# Tuning a minibinder against an Actinomycetes transcriptional regulator

The target is a transcriptional regulator from Actinomycetes.

Target sequence: MTKRRYTCGLDAAIAVMGGKWKGLILFSLGDGPLRFGELGRTVSGISERILILQLREMEASGLVHREVHPQVPPKVEYSLTAFGRSLNDALAPLGEWGEEHLERIEAIP

Starting minibinder sequence: GEEEKRKVKAVALEVLEEFREELSRGMTRKEADELEYKLHERFLKEAKKRGLSIDEETLGDIADGFQIILYVLVKKKEEEEAEEEENQ

Structure prediction before any mutation:
């Protein structure tokens, strides 16, 4: 019927994550909602332009939720959806692997 | 509709222009929080004066826009301070 788009589940998961930024954003949102500026300070090295693009893509992919709080001043917060949280949980063992091998990884040219 | 949204966004741009001196340099997080409040206060006052309706999506877009600008200025000041430490 339809062409299989992904070779396997890992292929699909990597496609959803793309580069490193989405995983780091997911991780940063693990403890609750954050505003744009809080995310920019938490995700070290991300430019504001890249952060904007990543958040828009992640909202479109259903990984994050953008909420406007009608107050004075108004506040926009980003949080994990159930789908985003499930992916973030799945990434935890990968993060543990990175921590275990950090010195070796840092030595890679 | 679209005309109302355009008018609302134009007011936001006019408000940013009113604060151009404050927005011309880096600032601390505390200064950014204070200016964010002032920007929104001025924006809402002007929109009300003009009889404009603001839907929730547009309000969020404007709030994000103000925060993005302020984040950039906070980051600029933080980077300047880090460079000063590195060069000591």
């Amino acid at each position: 019927m339809t062409k299989r788009r992904y070779t396997c589940g890992l292929d699909a998961a990597i496609a959803v994550m793309g580069g490193k930024w989405k995983g780091l954003i997911l991780f940063s949102l693990g403890d609750g909602p954050l505003r744009f500026g809080e995310l920019g300070r938490t995700v070290s090295g991300i430019s504001e332009r890249i952060l904007i693009l990543q958040l828009r893509e992640m909202e479109a992919s259903g990984l994050v939720h953008r909420e406007v709080h009608p107050q004075v001043p108004p506040k926009v917060e980003y949080s994990l959806t159930a789908f985003g949280r499930s992916l973030n949980d799945a990434l935890a063992p990968l993060g543990e692997w990175g921590e275990e091998h950090l010195e070796r990884i840092e030595a890679i040219p | 509709g679209e005309e109302e949204k355009r008018k609302v966004k134009a007011v936001a741009l006019e408000v940013l222009e009113e604060f151009r001196e404050e927005l011309s340099r880096g600032m601390t997080r505390k200064e950014a929080d204070e200016l964010e409040y002032k920007l929104h206060e001025r924006f809402l006052k002007e929109a009300k004066k003009r009889g404009l309706s603001i839907d929730e999506e547009t309000l969020g877009d404007i709030a994000d826009g103000f925060q993005i600008i302020l984040y950039v200025l906070v980051k600029k000041k933080e980077e300047e301070e880090a460079e000063e430490e590195e060069n000591q």

All structures and changes in binding described here are computed predictions, not measurements.

## Round 1: Aspartate 61 to tyrosine

How does changing the binder's aspartate 61 to tyrosine affect the favourability of binding? It is predicted to go down relative to the starting design, our template (the best design so far). Asp61, on the binder's helix 3, forms a salt bridge with target Arg66. Tyrosine lacks the negative charge for that pairing, which may be why the variant cannot be placed reliably on the target.

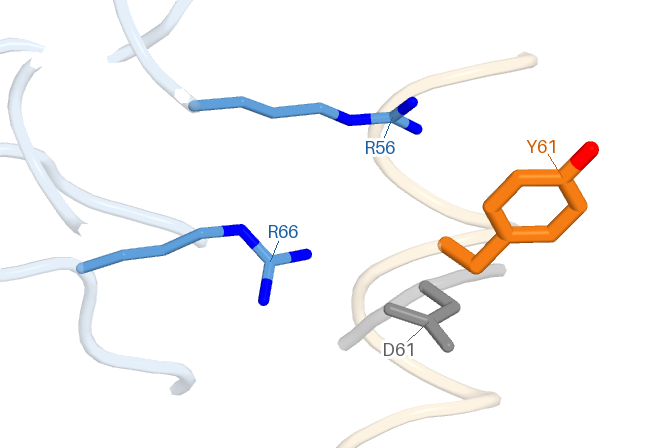
Aspartate 61 (gray) to tyrosine (orange), with target Arg56 and Arg66 in blue. Throughout, dashed lines are the polar contacts of just the one model drawn; the text goes by what most predictions agree on, which may be fewer bonds.

## Round 2: Aspartate 64 to phenylalanine

Is the binder worse than the template after changing aspartate 64 to phenylalanine? No, it is predicted to bind about the same, so the template stays. Asp64, on helix 3, pairs with target Arg66, touches target Val76 and hydrogen-bonds to target Tyr78. Phenylalanine instead lies against the target's Phe36 and Tyr78, while binder Gly60 loses its backbone hydrogen bond to Arg66. Aromatic packing may roughly repay the lost polar contacts.

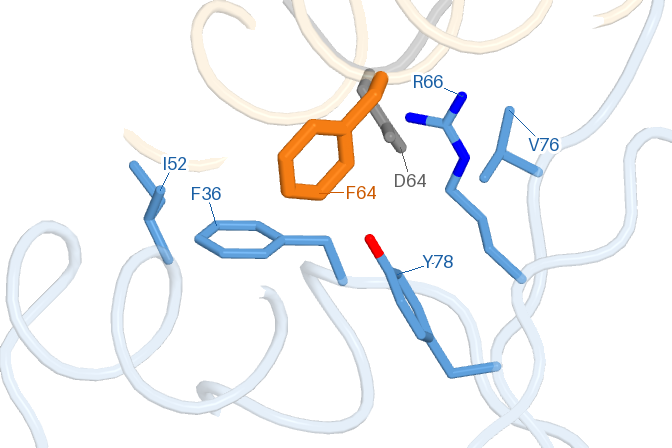
Aspartate 64 to phenylalanine, with target Phe36, Ile52, Arg66, Val76 and Tyr78.

## Round 3: Arginine 29 to glutamate

How does changing arginine 29 to glutamate alter affinity? The prediction leaves it essentially unchanged. Arg29, on helix 2, rests against target Arg41, putting positive charges close together. Glutamate turns this into a salt bridge, but that apparent improvement does not explain the flat result. The template keeps arginine.

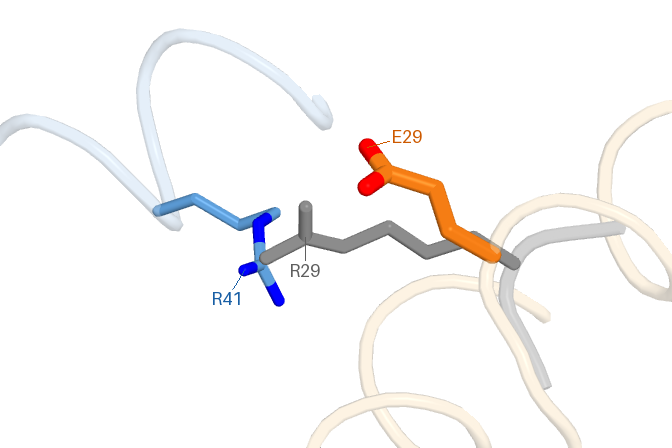
Arginine 29 to glutamate, beside target Arg41.

## Round 4: Arginine 29 to lysine

Weaker or stronger: the binder with arginine 29 changed to lysine? Neither, by prediction. Lysine keeps the positive charge but only grazes target Arg41, and elsewhere binder Lys75 gains a salt bridge with target Glu48. These shifts bring no clear advantage, and the change is set aside.

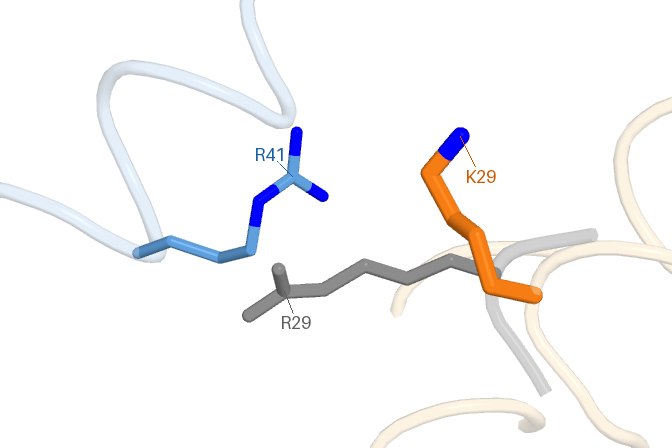
Arginine 29 to lysine, beside target Arg41.

## Round 5: Valine 72 to isoleucine

What does changing the binder's valine 72 to isoleucine do to affinity? Nothing meaningful; predicted affinity holds steady. Either side chain reaches from helix 3 to target Glu48, and in the variant binder Tyr71 also meets target Arg41. An extra carbon probably has little to offer a charged neighbour. Valine stays.

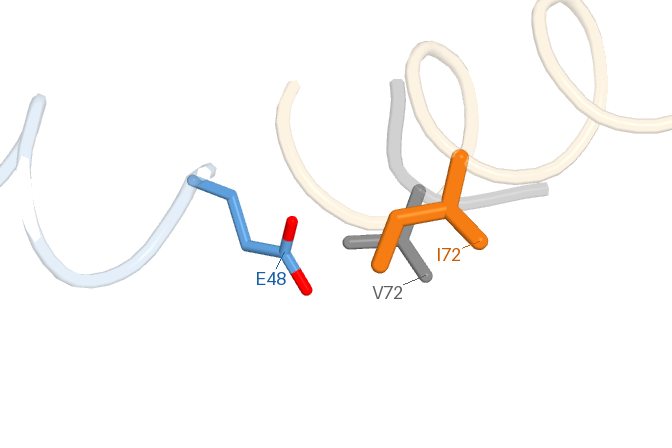
Binder valine 72 to isoleucine, with target Glu48.

## Round 6: Arginine 29 to leucine

What is the expected outcome of changing arginine 29 to leucine? Probably unchanged binding. Leucine keeps the contact with target Arg41 without the like charge, and binder Tyr71 again reaches that arginine. Positive, negative and nonpolar side chains all fare alike here, suggesting that position 29 contributes little in this template, which remains as it was.

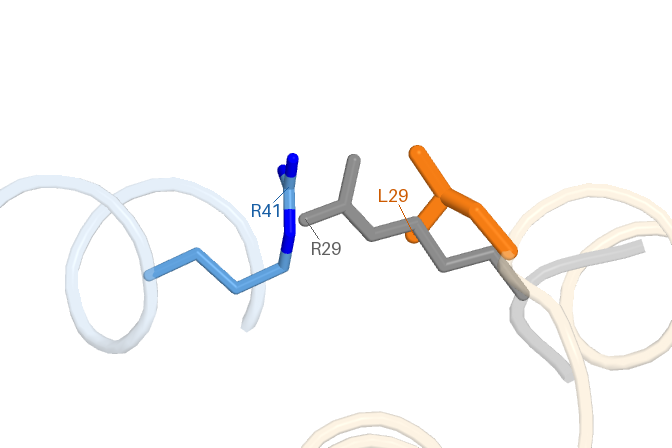
Arginine 29 to leucine, beside target Arg41.

## Round 7: Histidine 40 to methionine

How is the favourability of binding affected by changing histidine 40 to methionine? It is predicted to fall. His40, on helix 2, sits against Pro73 and Pro74 in a target loop, whereas the methionine variant has no dependable bound arrangement. A flat ring may suit those rigid prolines better than a flexible chain does. Histidine is retained.

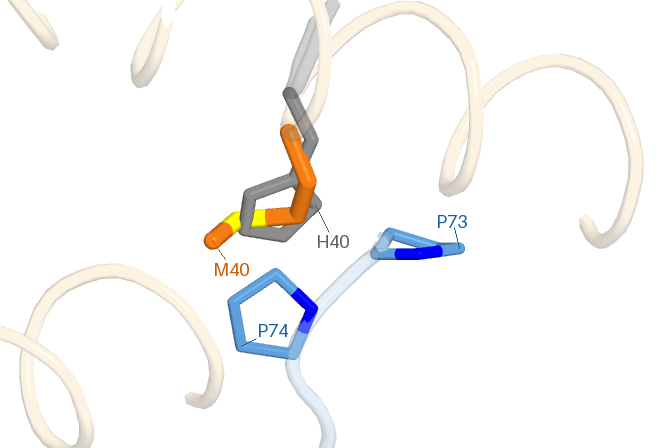
Histidine 40 to methionine, with target Pro73 and Pro74.

## Round 8: Aspartate 61 to asparagine

Does changing aspartate 61 to asparagine make a worse binder than the template? Yes, it is predicted to bind worse, and aspartate stays. Asparagine has nearly the same shape but cannot form the salt bridge with target Arg66, and the binder's placement becomes uncertain. Together with the tyrosine result, this suggests that the charge itself matters.

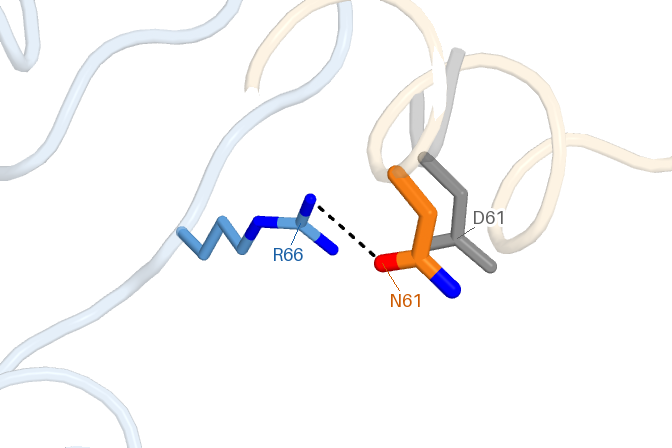
Aspartate 61 to asparagine, with target Arg66.

## Round 9: Alanine 63 to tryptophan

How does changing alanine 63 to tryptophan shift affinity? It is expected to lower it sharply. Ala63, on helix 3, sets its methyl group against target Pro74. With tryptophan, no trustworthy complex emerges, plausibly because the large ring keeps the helix from approaching the target loop. The change is dropped.

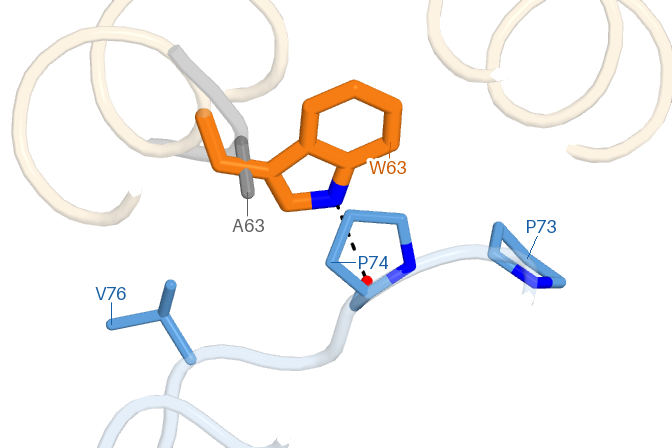
Alanine 63 to tryptophan, with target Pro73, Pro74 and Val76.

## Round 10: Glutamine 67 to glutamate

Weaker or stronger: the binder with glutamine 67 changed to glutamate? Far stronger, by prediction. Gln67, on helix 3, leans on target Phe36 and hydrogen-bonds to its backbone. Glutamate still touches Phe36, hydrogen-bonds instead to the backbone of target Gly37, and lies against target Arg35, forming a salt bridge. The gain probably comes from adding a complementary charge in a shape that already fits. Glu67 enters the template.

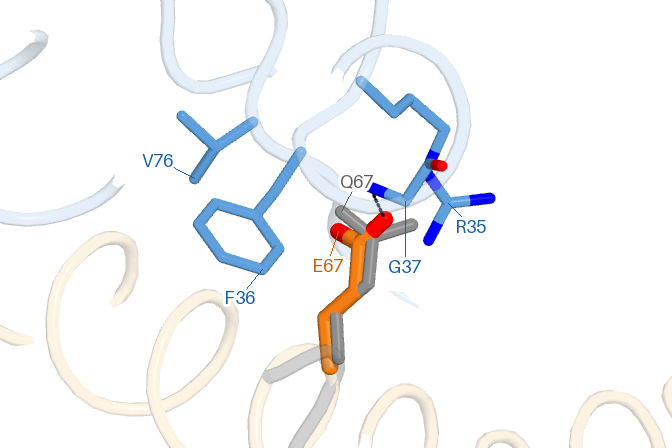
Glutamine 67 to glutamate, with target Arg35, Phe36, Gly37 and Val76.

## Round 11: Tyrosine 71 to aspartate

What does changing tyrosine 71 to aspartate do to affinity? It lowers predicted affinity greatly. Tyr71, on helix 3, spreads across the target's Phe36, Gly37, Gly40 and Glu48, while aspartate merely brushes target Arg41. Binder Ile68 gains contact with Glu48, but binder Val72 loses it, and binder Asp64 parts from target Val76. The glycines probably leave a surface that a broad ring can cover and a short acid cannot. Tyrosine stays.

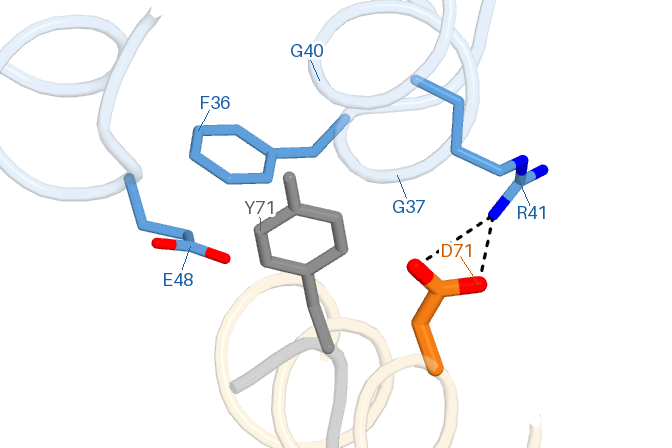
Tyrosine 71 to aspartate, with target Phe36, Gly37, Gly40, Arg41 and Glu48.

## Round 12: Glutamate 56 to leucine

What is the expected outcome of changing glutamate 56 to leucine? Probably improved binding. Glu56, on helix 3, touches target Val68; leucine keeps that contact and extends to target Pro70. Both partners are nonpolar, so a hydrophobic side chain likely suits them better than a carboxylate that prefers water. Leu56 joins Glu67 in the template.

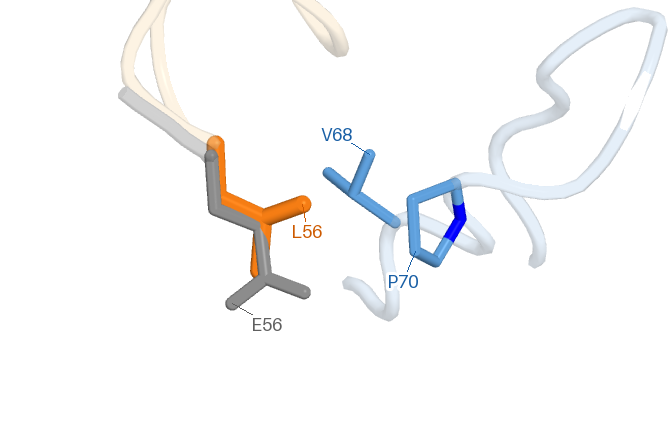
Glutamate 56 to leucine, with target Val68 and Pro70.

## Round 13: Leucine 59 to arginine

How does the favourability of binding respond to changing leucine 59 to arginine? It is predicted to drop steeply. Leu59, on helix 3, now nestles against target Pro70 and Pro74. Arginine holds on to Pro74 but loses Pro70, although binder Ala63 gains contact with Pro74. Putting a charge against this nonpolar loop is probably costly, and the template keeps leucine.

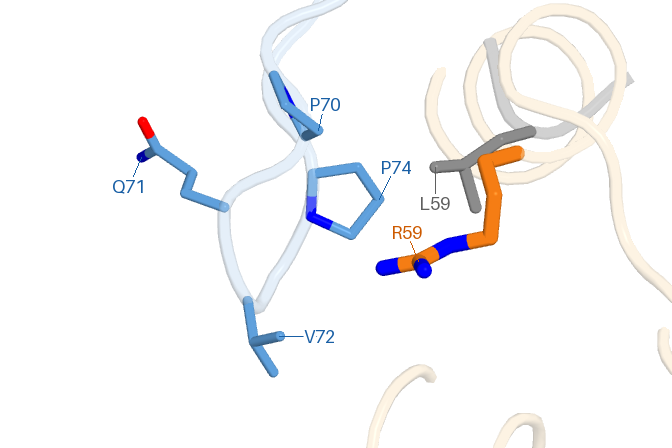
Leucine 59 to arginine, with target Pro70, Gln71, Val72 and Pro74.

## Round 14: Arginine 29 to glutamate

Is the binder worse than the current template after changing arginine 29 to glutamate? Yes, this time it is predicted to bind worse, so arginine stays. A salt bridge again replaces the like-charge contact with target Arg41, and binder Ala63 gains contact with target Pro74. However, binder Glu67 no longer rests against target Phe36, which may explain the decline. A change that is neutral in one template can carry a cost in another.

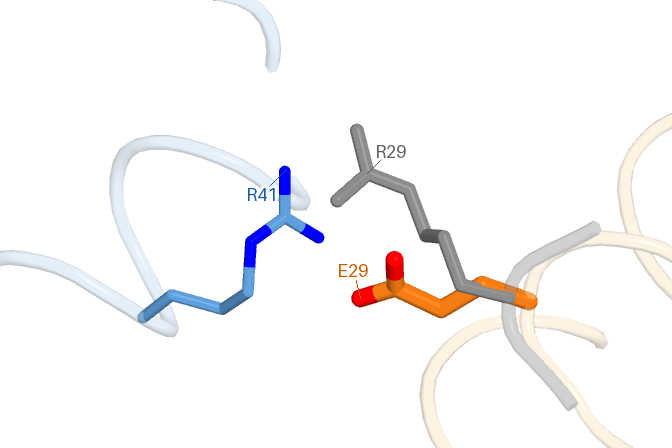
Arginine 29 to glutamate, with target Arg41.

## Round 15: Glycine 60 to aspartate

How does changing glycine 60 to aspartate alter affinity? It is expected to reduce it greatly. Gly60 lets the backbone of helix 3 come close enough to hydrogen-bond with target Arg66. An acid might seem a natural partner for that arginine, but the variant finds no convincing binding position. There may be no room for the side chain, and glycine is kept.

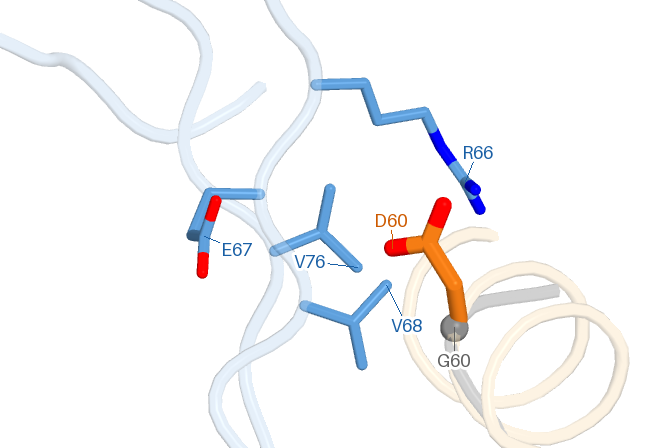
Glycine 60 to aspartate, laid onto the template's pose, with target Arg66, Glu67, Val68 and Val76.

## Round 16: Alanine 63 to methionine

Weaker or stronger: the binder with alanine 63 changed to methionine? Much weaker, as modelled. In this template Ala63 only skims target Pro74 and Val76, while methionine meets Pro74 more fully. Binder Leu59 shifts from target Pro70 to target Val68, binder Leu44 reaches Pro74, and binder Glu67 gains a hydrogen bond to the backbone of target Phe36. These contacts do not readily explain so large a loss, though the tryptophan result also suggests that bulk is unwelcome. Alanine stays.

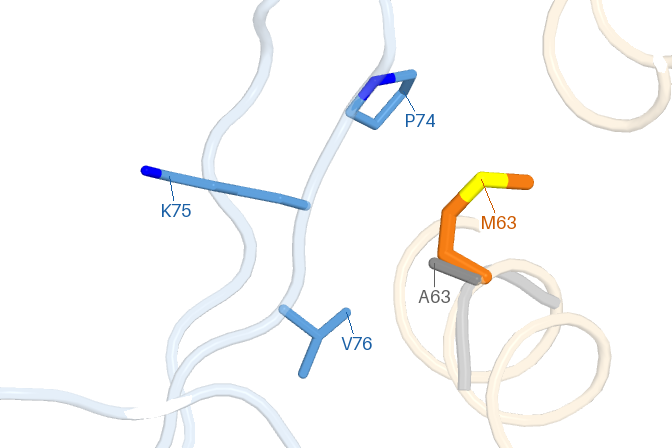
Alanine 63 to methionine, with target Pro74, Lys75 and Val76.

## Round 17: Aspartate 64 to leucine

What does changing aspartate 64 to leucine do to affinity? It raises predicted affinity, and Leu64 enters the template. Leucine gives up aspartate's links to the target's Arg66, Val76 and Tyr78 and settles against target Phe36. Binder Ala63 also closes on target Pro74, and binder Glu67 adds a hydrogen bond to the Phe36 backbone.

Hydrophobic contact seems able to replace the polar bonds here. Phenylalanine only breaks even in round 2, perhaps because it costs binder Gly60 its hydrogen bond, which leucine preserves. The templates differ, though, so the comparison is imperfect.

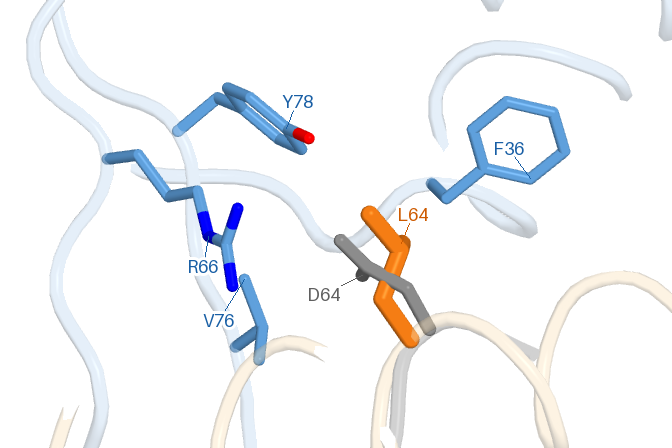
Aspartate 64 to leucine, with target Phe36, Arg66, Val76 and Tyr78.

## Round 18: Lysine 75 to isoleucine

What is the expected outcome of changing the binder's lysine 75 to isoleucine? Probably unchanged binding. In this template Lys75, on helix 3, forms a salt bridge with target Glu48, while isoleucine makes no lasting contact with the target. The bridge apparently adds little, perhaps because water competes for both charges. The change is not kept.

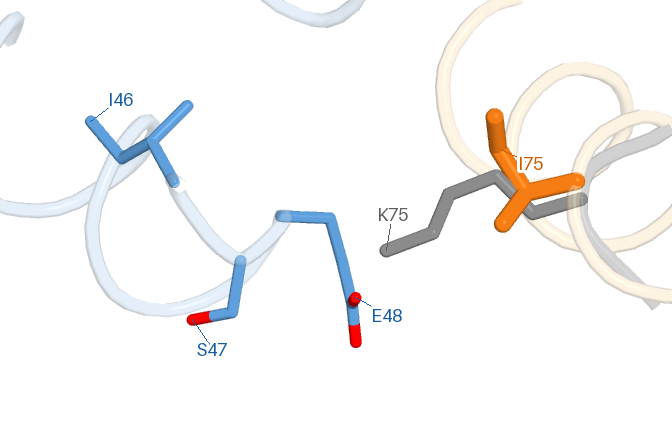
Binder lysine 75 to isoleucine, with target Ile46, Ser47 and Glu48.

## What this target wants from a binder

The best design comes from round 17 and combines glutamate 56 to leucine, aspartate 64 to leucine and glutamine 67 to glutamate. It is predicted to bind far better than the start, with a confidently modelled interface.

Final sequence: GEEEKRKVKAVALEVLEEFREELSRGMTRKEADELEYKLHERFLKEAKKRGLSIDLETLGDIALGFEIILYVLVKKKEEEEAEEEENQ

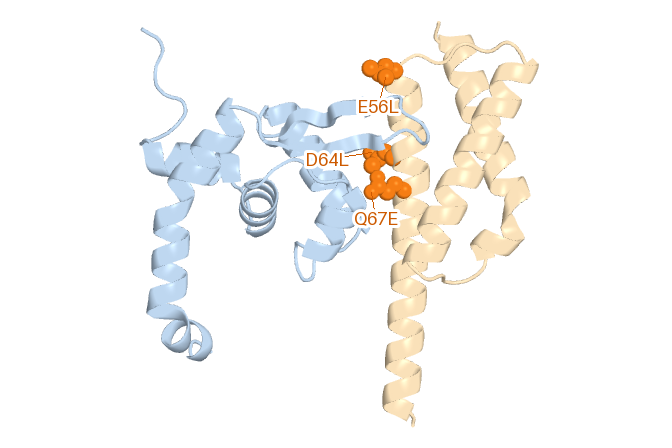
The final complex, with the target in pale blue, the binder in pale orange and the side chains that differ from the start as orange spheres.

The predictions favour an interface carried mainly by the binder's helix 3, with acids in specific places: Asp61 for target Arg66, and Glu67 for target Arg35 and the neighbouring backbone. Other salt bridges appear less valuable. Creating one at binder position 29 is neutral or harmful, and those at positions 64 and 75 are dispensable.

They also favour nonpolar side chains over the target's nonpolar surfaces. Binder Leu56 and Leu59 cover the patch formed by target Val68, Pro70 and Pro74, while the ring of binder His40 meets target Pro73 and Pro74. Binder Leu64, Ile68 and Tyr71 gather around target Phe36, with the tyrosine also covering target Gly37 and Gly40.

Finally, the predictions favour keeping binder Gly60 and Ala63 small. They argue against adding bulk at either position, removing the charge at 61, trading the ring at 40 for a flexible chain, or putting a charged residue in place of Leu59 or Tyr71.